Researcher: The target is a eukaryotic phosphoethanolamine N-methyltransferase. Its sequence is: MFQRIMSWLKPGGKLLITDYARSDSEPTPAFAAYIAQRGYDLRPIKAYGRLLEEAGFVDVVAEDRTEQFIDCLDSELSRVEADKAAFVERFGEPGYSAVVDGWNDKLARARAGEQRWGLFVATKPLQ

The starting minibinder, 67 residues long, is: MSFFKSFKKFFFKIESNSKDVFEKIDELYKEYNIPDTKFLDEKERKVIQEAAEKGEQLVIIHFDLFD

Predicted starting complex, target first:
């Protein structure tokens, strides 16, 4: 992925990414199963930043934004729950249940500290 | 973290002057139903603003937090 992004940039170009991440701790069995089921390749925030550096990016910023992620997802979940009838009309009852259950599970993992959300900024070197 | 690991990716390449860069970002975020830019604080906004003022390329990738 990062080598492909590097090929899209001119020297001095900037990259900004927001992405899923994980804590530095070994995943619990349940979280490991979830990661495998989703086909995710999750890394700790700092390890993600090191991969950007190893790909040749400079001025790399790697920051944890899990609190903002929780606020955003929780706000959207509340909005969906408050207008269930409209959501069910558009996506069906099974669709509503899948979203609500899945997002509640994601919030629980994020609040427990296992599932993280990262913000990354990087620059393609001039030379 | 590969393109196959996320349900949706929102991918922007911006080569515009500083005057309209955030207007263009806001239009893209609205088009793709991306949540408010709460993730971007003043430091990141300054990075975006400076890139636009210099005419530097900016690639923005948001993985789908709703995935």
């Amino acid at each position: 992925m990062f080598q492909r992004i590097m090929s899209w940039l001119k020297p001095g170009g900037k990259l900004l990414i927001t992405d899923y991440a994980r804590s530095d701790s070994e995943p619990t069995p349940a979280f490991a199963a979830y990661i495998a089921q989703r086909g995710y390749d999750l890394r700790p925030i700092k390890a993600y930043g090191r991969l950007l550096e190893e790909a040749g990016f400079v001025d790399v910023v790697a920051e944890d934004r899990t609190e903002q992620f929780i606020d955003c997802l929780d706000s959207e979940l509340s909005r969906v729950e408050a207008d269930k009838a409209a959501f069910v009309e558009r996506f069906g009852e099974p669709g509503y249940s899948a979203v609500v259950d899945g997002w509640n599970d994601k919030l629980a993992r994020a609040r427990a500290g296992e599932q993280r959300w990262g913000l990354f900024v990087a620059t393609k070197p001039l030379q | 973290m590969s393109f196959f690991k996320s349900f949706k990716k929102f991918f922007f390449k911006i080569e515009s002057n500083s005057k309209d860069v955030f207007e263009k970002i806001d239009e893209l975020y609205k088009e793709y139903n991306i949540p408010d830019t709460k993730f971007l604080d003043e430091k990141e906004r300054k990075v975006i603003q400076e890139a636009a003022e210099k005419g530097e390329q900016l690639v923005i990738i948001h993985f789908d937090l709703f995935d």

Where does it sit?

Modeller: Its third strand pairs with the target strand running from Lys14 to Thr18, while its helices and tail reach toward target Arg65, Cys72 and Trp117. All structures and binding effects here are computed estimates that experiments would have to confirm.

Researcher: The first round changes binder Val59 to Ile and Phe63 to Arg, both on that third strand. The valine touches target Leu9 and Leu15, the phenylalanine Met1, Ile17 and Asp19. How does binding shift, if at all?

Modeller: Predicted binding shifts upward, making this the current lead. Ile59 adds target Trp8, while Arg63 forms a salt bridge with target Asp19 and lies against Tyr20 and Trp117. Arginine plausibly suits an acid flanked by aromatic rings, but either change could be responsible.

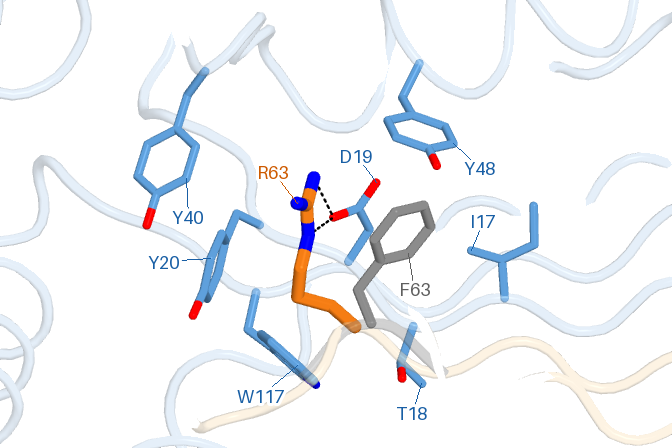
Phe63 (gray) to Arg (orange), with target residues in blue, including Asp19, Tyr20 and Trp117. Only one of the repeated predictions is pictured each time, with dashes for its possible hydrogen bonds; the description keeps to bonds found in a majority of the models.

Researcher: Binder Phe39 touches target Thr18, Cys72 and Trp117, while binder Leu58 and Ile60 meet target Lys14 and Leu16. With Phe39 to His, Leu58 to Asp and Ile60 to Lys, would binding get stronger?

Modeller: No, it is predicted to weaken greatly, so the lead stands. No reliable pose emerges. Making three hydrophobic contacts polar is a likely cause, though their shares can't be separated.

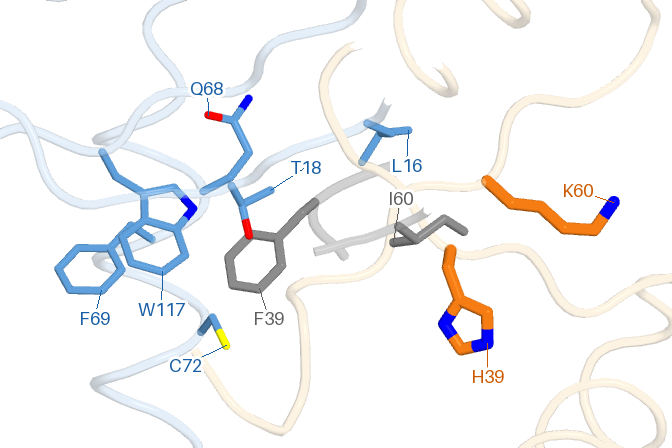
Phe39 to His and Ile60 to Lys, overlaid on the earlier pose near target Leu16, Cys72 and Trp117.

Researcher: Lys13, on the binder's second strand, has no stable target contact. Does Lys13 to Ile do anything at all?

Modeller: Yes, it strengthens predicted binding and is kept. Ile13 rests against target Trp8, suggesting that this ring rewards hydrophobic cover.

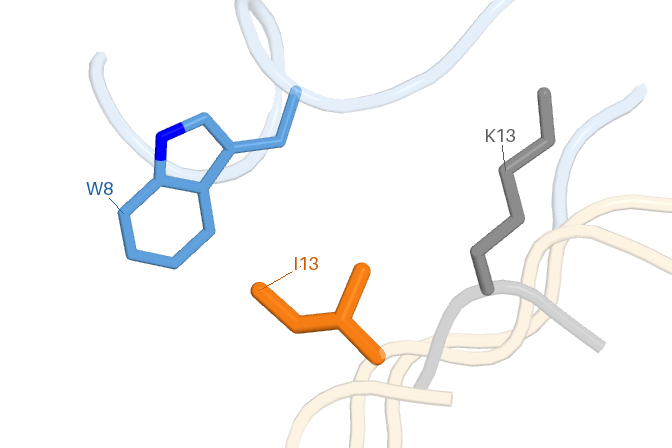
Lys13 to Ile beside target Trp8, with the old binder overlaid on the new pose.

Researcher: Binder Val47 grazes target Lys14, and binder Gln57 hydrogen-bonds to the target backbone at Trp8 and Lys10. How is binding affected by Val47 to Leu and Gln57 to Leu?

Modeller: Very negatively, in the prediction, so neither stays. Leu47 reaches target Lys14 and Val121, but leucine cannot make the glutamine's side-chain hydrogen bonds, and binder Ile13 leaves target Trp8. Those losses may outweigh the gain.

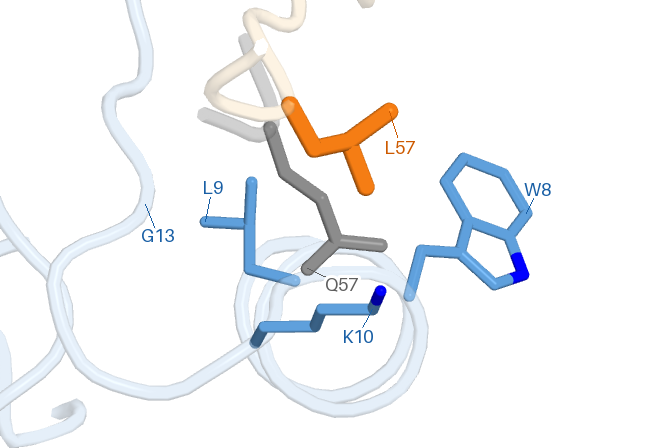
Gln57 to Leu near target Trp8, Leu9 and Lys10.

Researcher: Binder Arg63 pairs with target Asp19. Would reverting Arg63 to Phe bind weaker than the current lead, or stronger?

Modeller: Much weaker, as modelled, so arginine stays. Phenylalanine keeps the backbone bond to target Thr18 and regains Ile17, but loses the salt bridge, Tyr20 and Trp117. This lone change shows that arginine matters here, probably through both charge and reach.

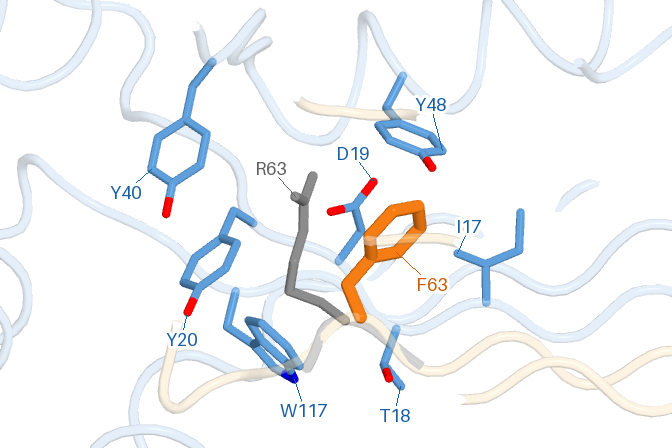
Arg63 to Phe among target Ile17, Asp19, Tyr20 and Trp117.

Researcher: Binder Phe7 has no lasting contact, while the terminal Asp67 forms a salt bridge with target Arg38 and touches Tyr40. How does binding shift with Phe7 to Asp and Asp67 to Ser?

Modeller: It is computed to shift upward, and both carry forward. Asp7 still has no steady partner. Ser67 gives up the salt bridge, and its backbone adds a hydrogen bond to target Tyr40. The contacts don't clearly explain the gain.

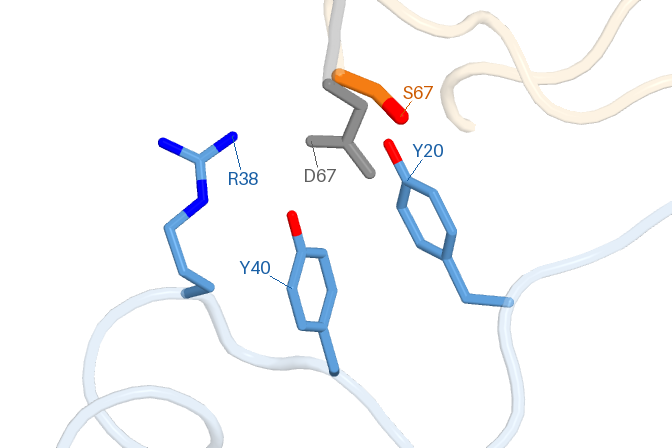
Asp67 to Ser near target Tyr20, Arg38 and Tyr40.

Researcher: Binder Gln57 still bonds to the backbone of target Trp8 and Lys10, and binder Asp64 brushes target Tyr20. Would Gln57 to Ser with Asp64 to Glu strengthen binding?

Modeller: Yes, it is expected to, and this becomes the current lead. Ser57 keeps the bond to target Lys10 and nestles against it, while Glu64 remains peripheral. Unlike leucine, serine preserves hydrogen bonding, which may be what this loop position needs.

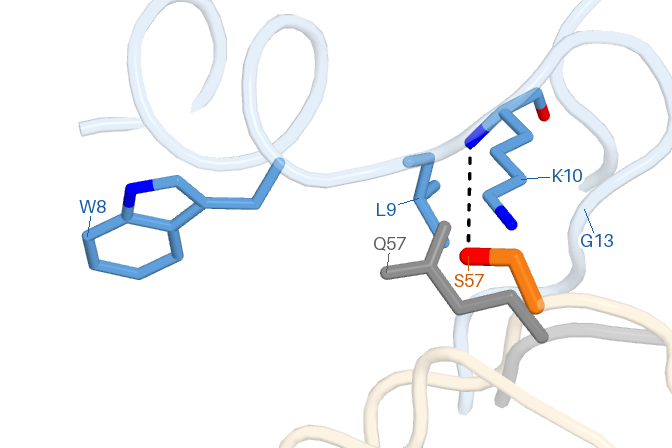
Gln57 to Ser near target Trp8, Leu9 and Lys10.

Researcher: Binder Pro35 sits against target Cys72, and binder Asp41 pairs with target Arg65. Do Pro35 to Ala and Asp41 to Ala do anything?

Modeller: Yes, they weaken predicted binding and are dropped. Ala35 makes no consistent contact and Ala41 only skims the arginine, so lost packing, lost charge pairing or both probably account for it.

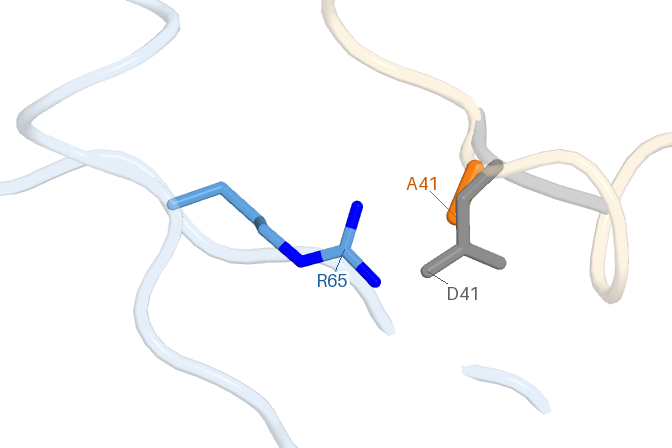
Asp41 to Ala beside target Arg65.

Researcher: Binder Ile61 lies among target Ile5, Leu15 and Ile17, and binder Arg63 holds target Asp19. How is binding affected by Ile61 to Ala and Arg63 to Lys?

Modeller: Predicted binding falls sharply, leaving the lead unchanged. The strand's backbone bonds survive, but Ala61 loses its hydrophobic contacts, and Lys63 makes no salt bridge despite its charge. Either loss could be costly.

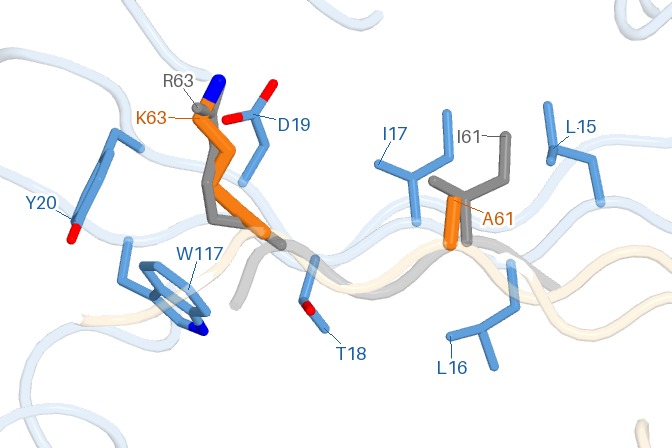
Arg63 to Lys and Ile61 to Ala near target Leu15, Ile17 and Asp19.

Researcher: Binder Leu58 leans on target Lys14, and binder Arg63 on target Asp19, Tyr20 and Trp117. Would Leu58 to Asn with Arg63 to Phe bind weaker or stronger?

Modeller: Far weaker, the prediction says, so both are discarded. There is no trustworthy pose to inspect. Phenylalanine was already damaging alone, so the asparagine's part is unknown.

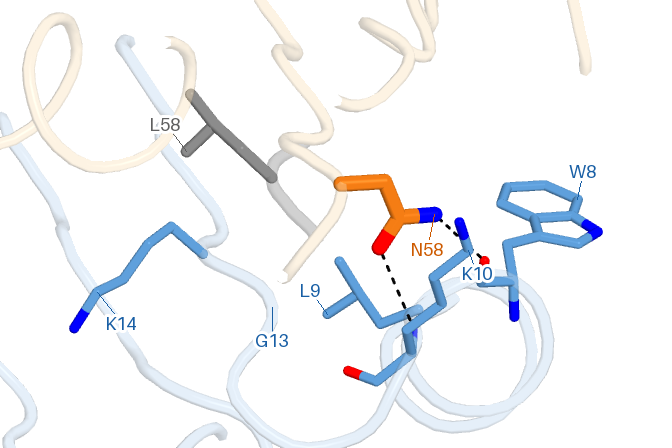
Leu58 to Asn, with target Trp8, Leu9 and Lys14.

Researcher: Binder Glu15 hardly reaches target Lys10, while binder Arg63 has its salt bridge. Which way does binding shift with Glu15 to Met and Arg63 to Thr?

Modeller: Steeply downward in the model, and the lead holds. Met15 finds no stable partner. Thr63 hydrogen-bonds to target Asp19, probably a poor substitute for a charge pair, and binder Phe4, Phe11 and Ile13 all lose target Trp8.

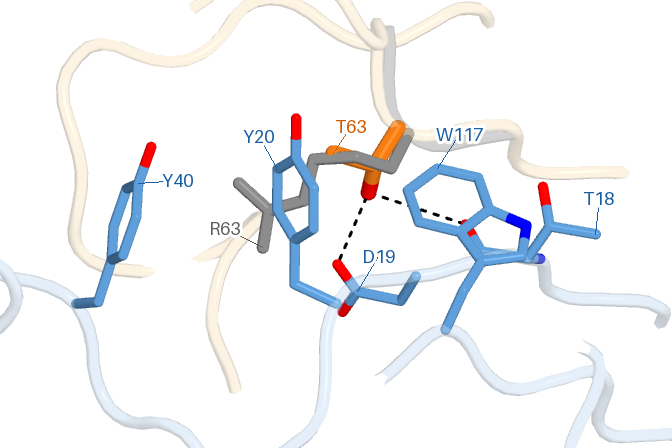
Arg63 to Thr near target Thr18, Asp19, Tyr20 and Trp117.

Researcher: Binder Lys43 pairs with target Glu63 but sits near the like-charged Arg65, and binder Ile60 covers target Leu16. Would Lys43 to Leu and Ile60 to Met make binding stronger?

Modeller: No, it is predicted to weaken instead, so neither is kept. Leu43 gains target Leu119 and Val121 but sacrifices the salt bridge, and Met60 only grazes target Leu16. The new packing apparently doesn't repay those losses.

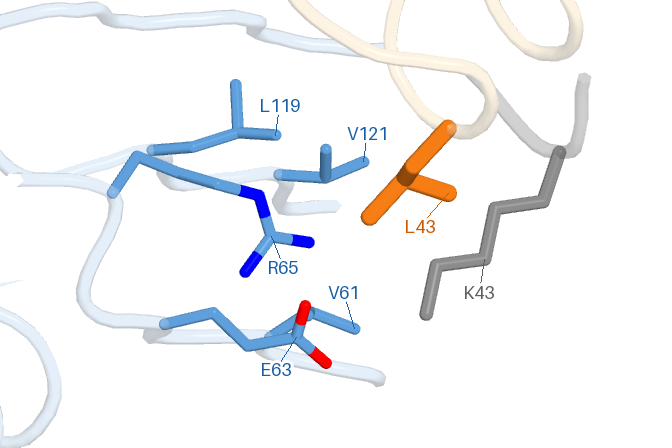
Lys43 to Leu among target Glu63, Arg65, Leu119 and Val121.

Researcher: In the current lead, Lys9 pairs with target Asp19. Binder Glu44 pairs with target Arg65 and touches Leu16 and Leu119. Do Lys9 to Phe and Glu44 to Met have any effect?

Modeller: Yes, computed binding weakens, and they are set aside. Phe9 lies against target Asp19, and Met44 just brushes target Leu16. Both salt bridges vanish, which likely contributes.

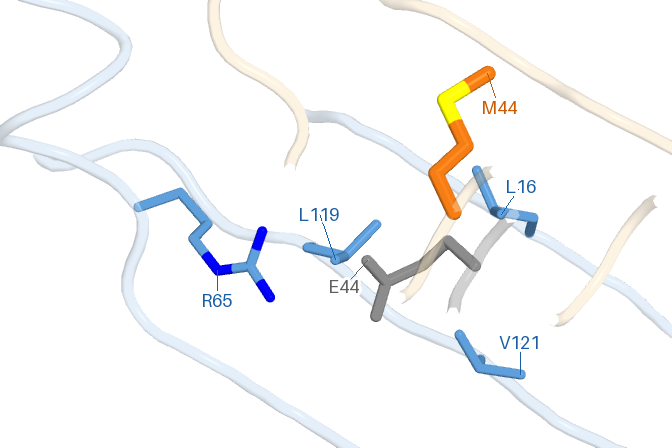
Glu44 to Met near target Leu16, Arg65 and Leu119.

Researcher: How is binding affected by Ile61 to Ala alone, given the isoleucine's contacts with target Ile5, Leu15 and Ile17?

Modeller: Very negatively, by prediction, so isoleucine stays. Alanine keeps the backbone bonds to target Leu16 and Thr18 but seems too short to fill the hydrophobic patch. Strand pairing evidently needs side-chain support here.

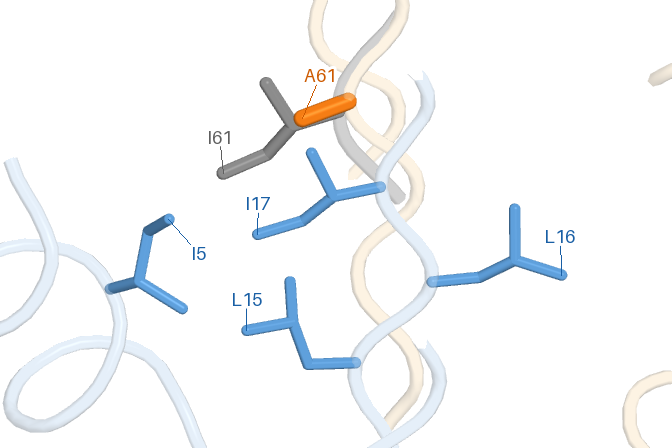
Ile61 to Ala beside target Ile5, Leu15 and Ile17.

Researcher: Binder Phe39 touches target Thr18, Gln68, Cys72 and Trp117, and binder Arg63 still pairs with target Asp19. Would Phe39 to His with Arg63 to Asn bind weaker or stronger?

Modeller: Much weaker is the expectation, and the lead remains. Of those packing partners, His39 retains only Gln68, while Asn63 replaces the salt bridge with a hydrogen bond. Both plausibly hurt, but neither is isolated.

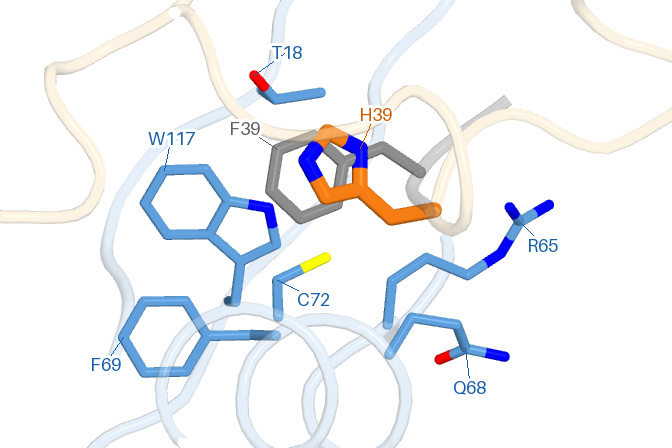
Phe39 to His among target Thr18, Gln68, Cys72 and Trp117.

Researcher: Binder Phe11 touches target Trp8, binder Leu58 meets target Lys14, and binder Leu65 contacts target Phe69, Cys72 and Trp117. How does binding shift with Phe11 to Tyr, Leu58 to Val and Leu65 to Ile?

Modeller: Upward, as predicted, and all three are kept. Tyr11 stays on target Trp8, Val58 makes only glancing contact, and Ile65 retains target Phe69 and Trp117 while its backbone bonds to Lys106. Binder Asn33 and Asp36 gain hydrogen bonds to target Glu76 and Thr18, respectively. A subtle resettling may explain the gain, with no single change identifiable as its cause.

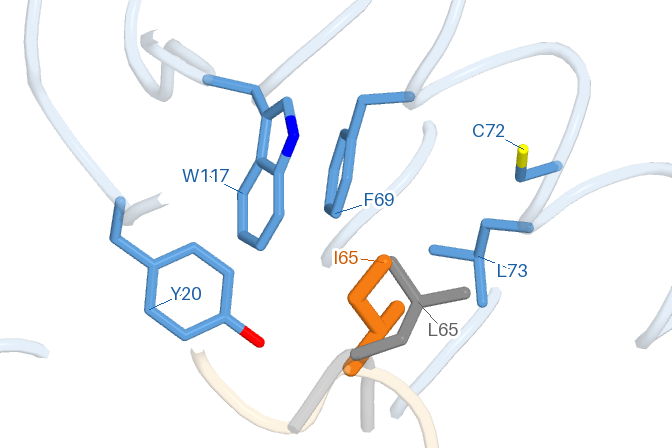
Leu65 to Ile near target Phe69, Cys72 and Trp117.

Researcher: Which design is best overall?

Modeller: That latest lead, predicted to bind far better than the start. It carries Asp7, Tyr11, Ile13, Ser57, Val58, Ile59, Arg63, Glu64, Ile65 and Ser67. Its sequence is: MSFFKSDKKFYFIIESNSKDVFEKIDELYKEYNIPDTKFLDEKERKVIQEAAEKGESVIIIHREIFS

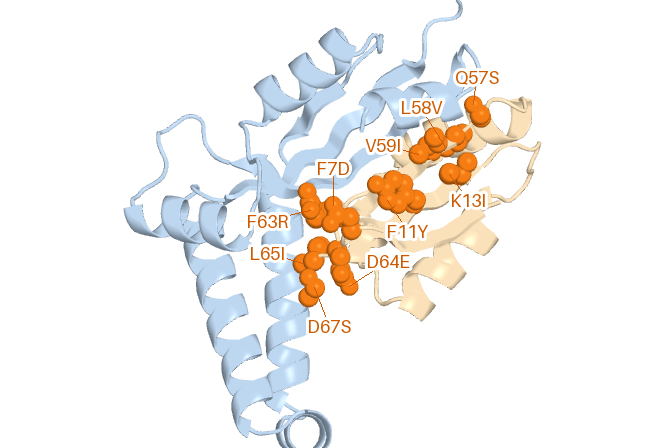
The final complex, with the target pale blue, the binder pale orange and side chains that differ from the start as orange spheres.

Researcher: So what does this target want from a binder?

Modeller: The predictions favor a strand paired along target Lys14 to Thr18, with a substantial hydrophobic side chain at binder position 61 and arginine at 63, facing target Asp19, Tyr20 and Trp117. They also favor hydrophobic cover for target Trp8, as binder Ile13 supplies. Single changes support all three choices.

Combined changes suggest, less firmly, keeping the binder's Phe39 and Ile60 for packing, a hydrogen-bonding side chain at 57, acids at 41 and 44 for target Arg65, and lysine at 43 for target Glu63. The predictions disfavor shrinking binder Ile61 to alanine, replacing Arg63, making the hydrophobic contacts polar, or trading those salt bridges for nonpolar side chains.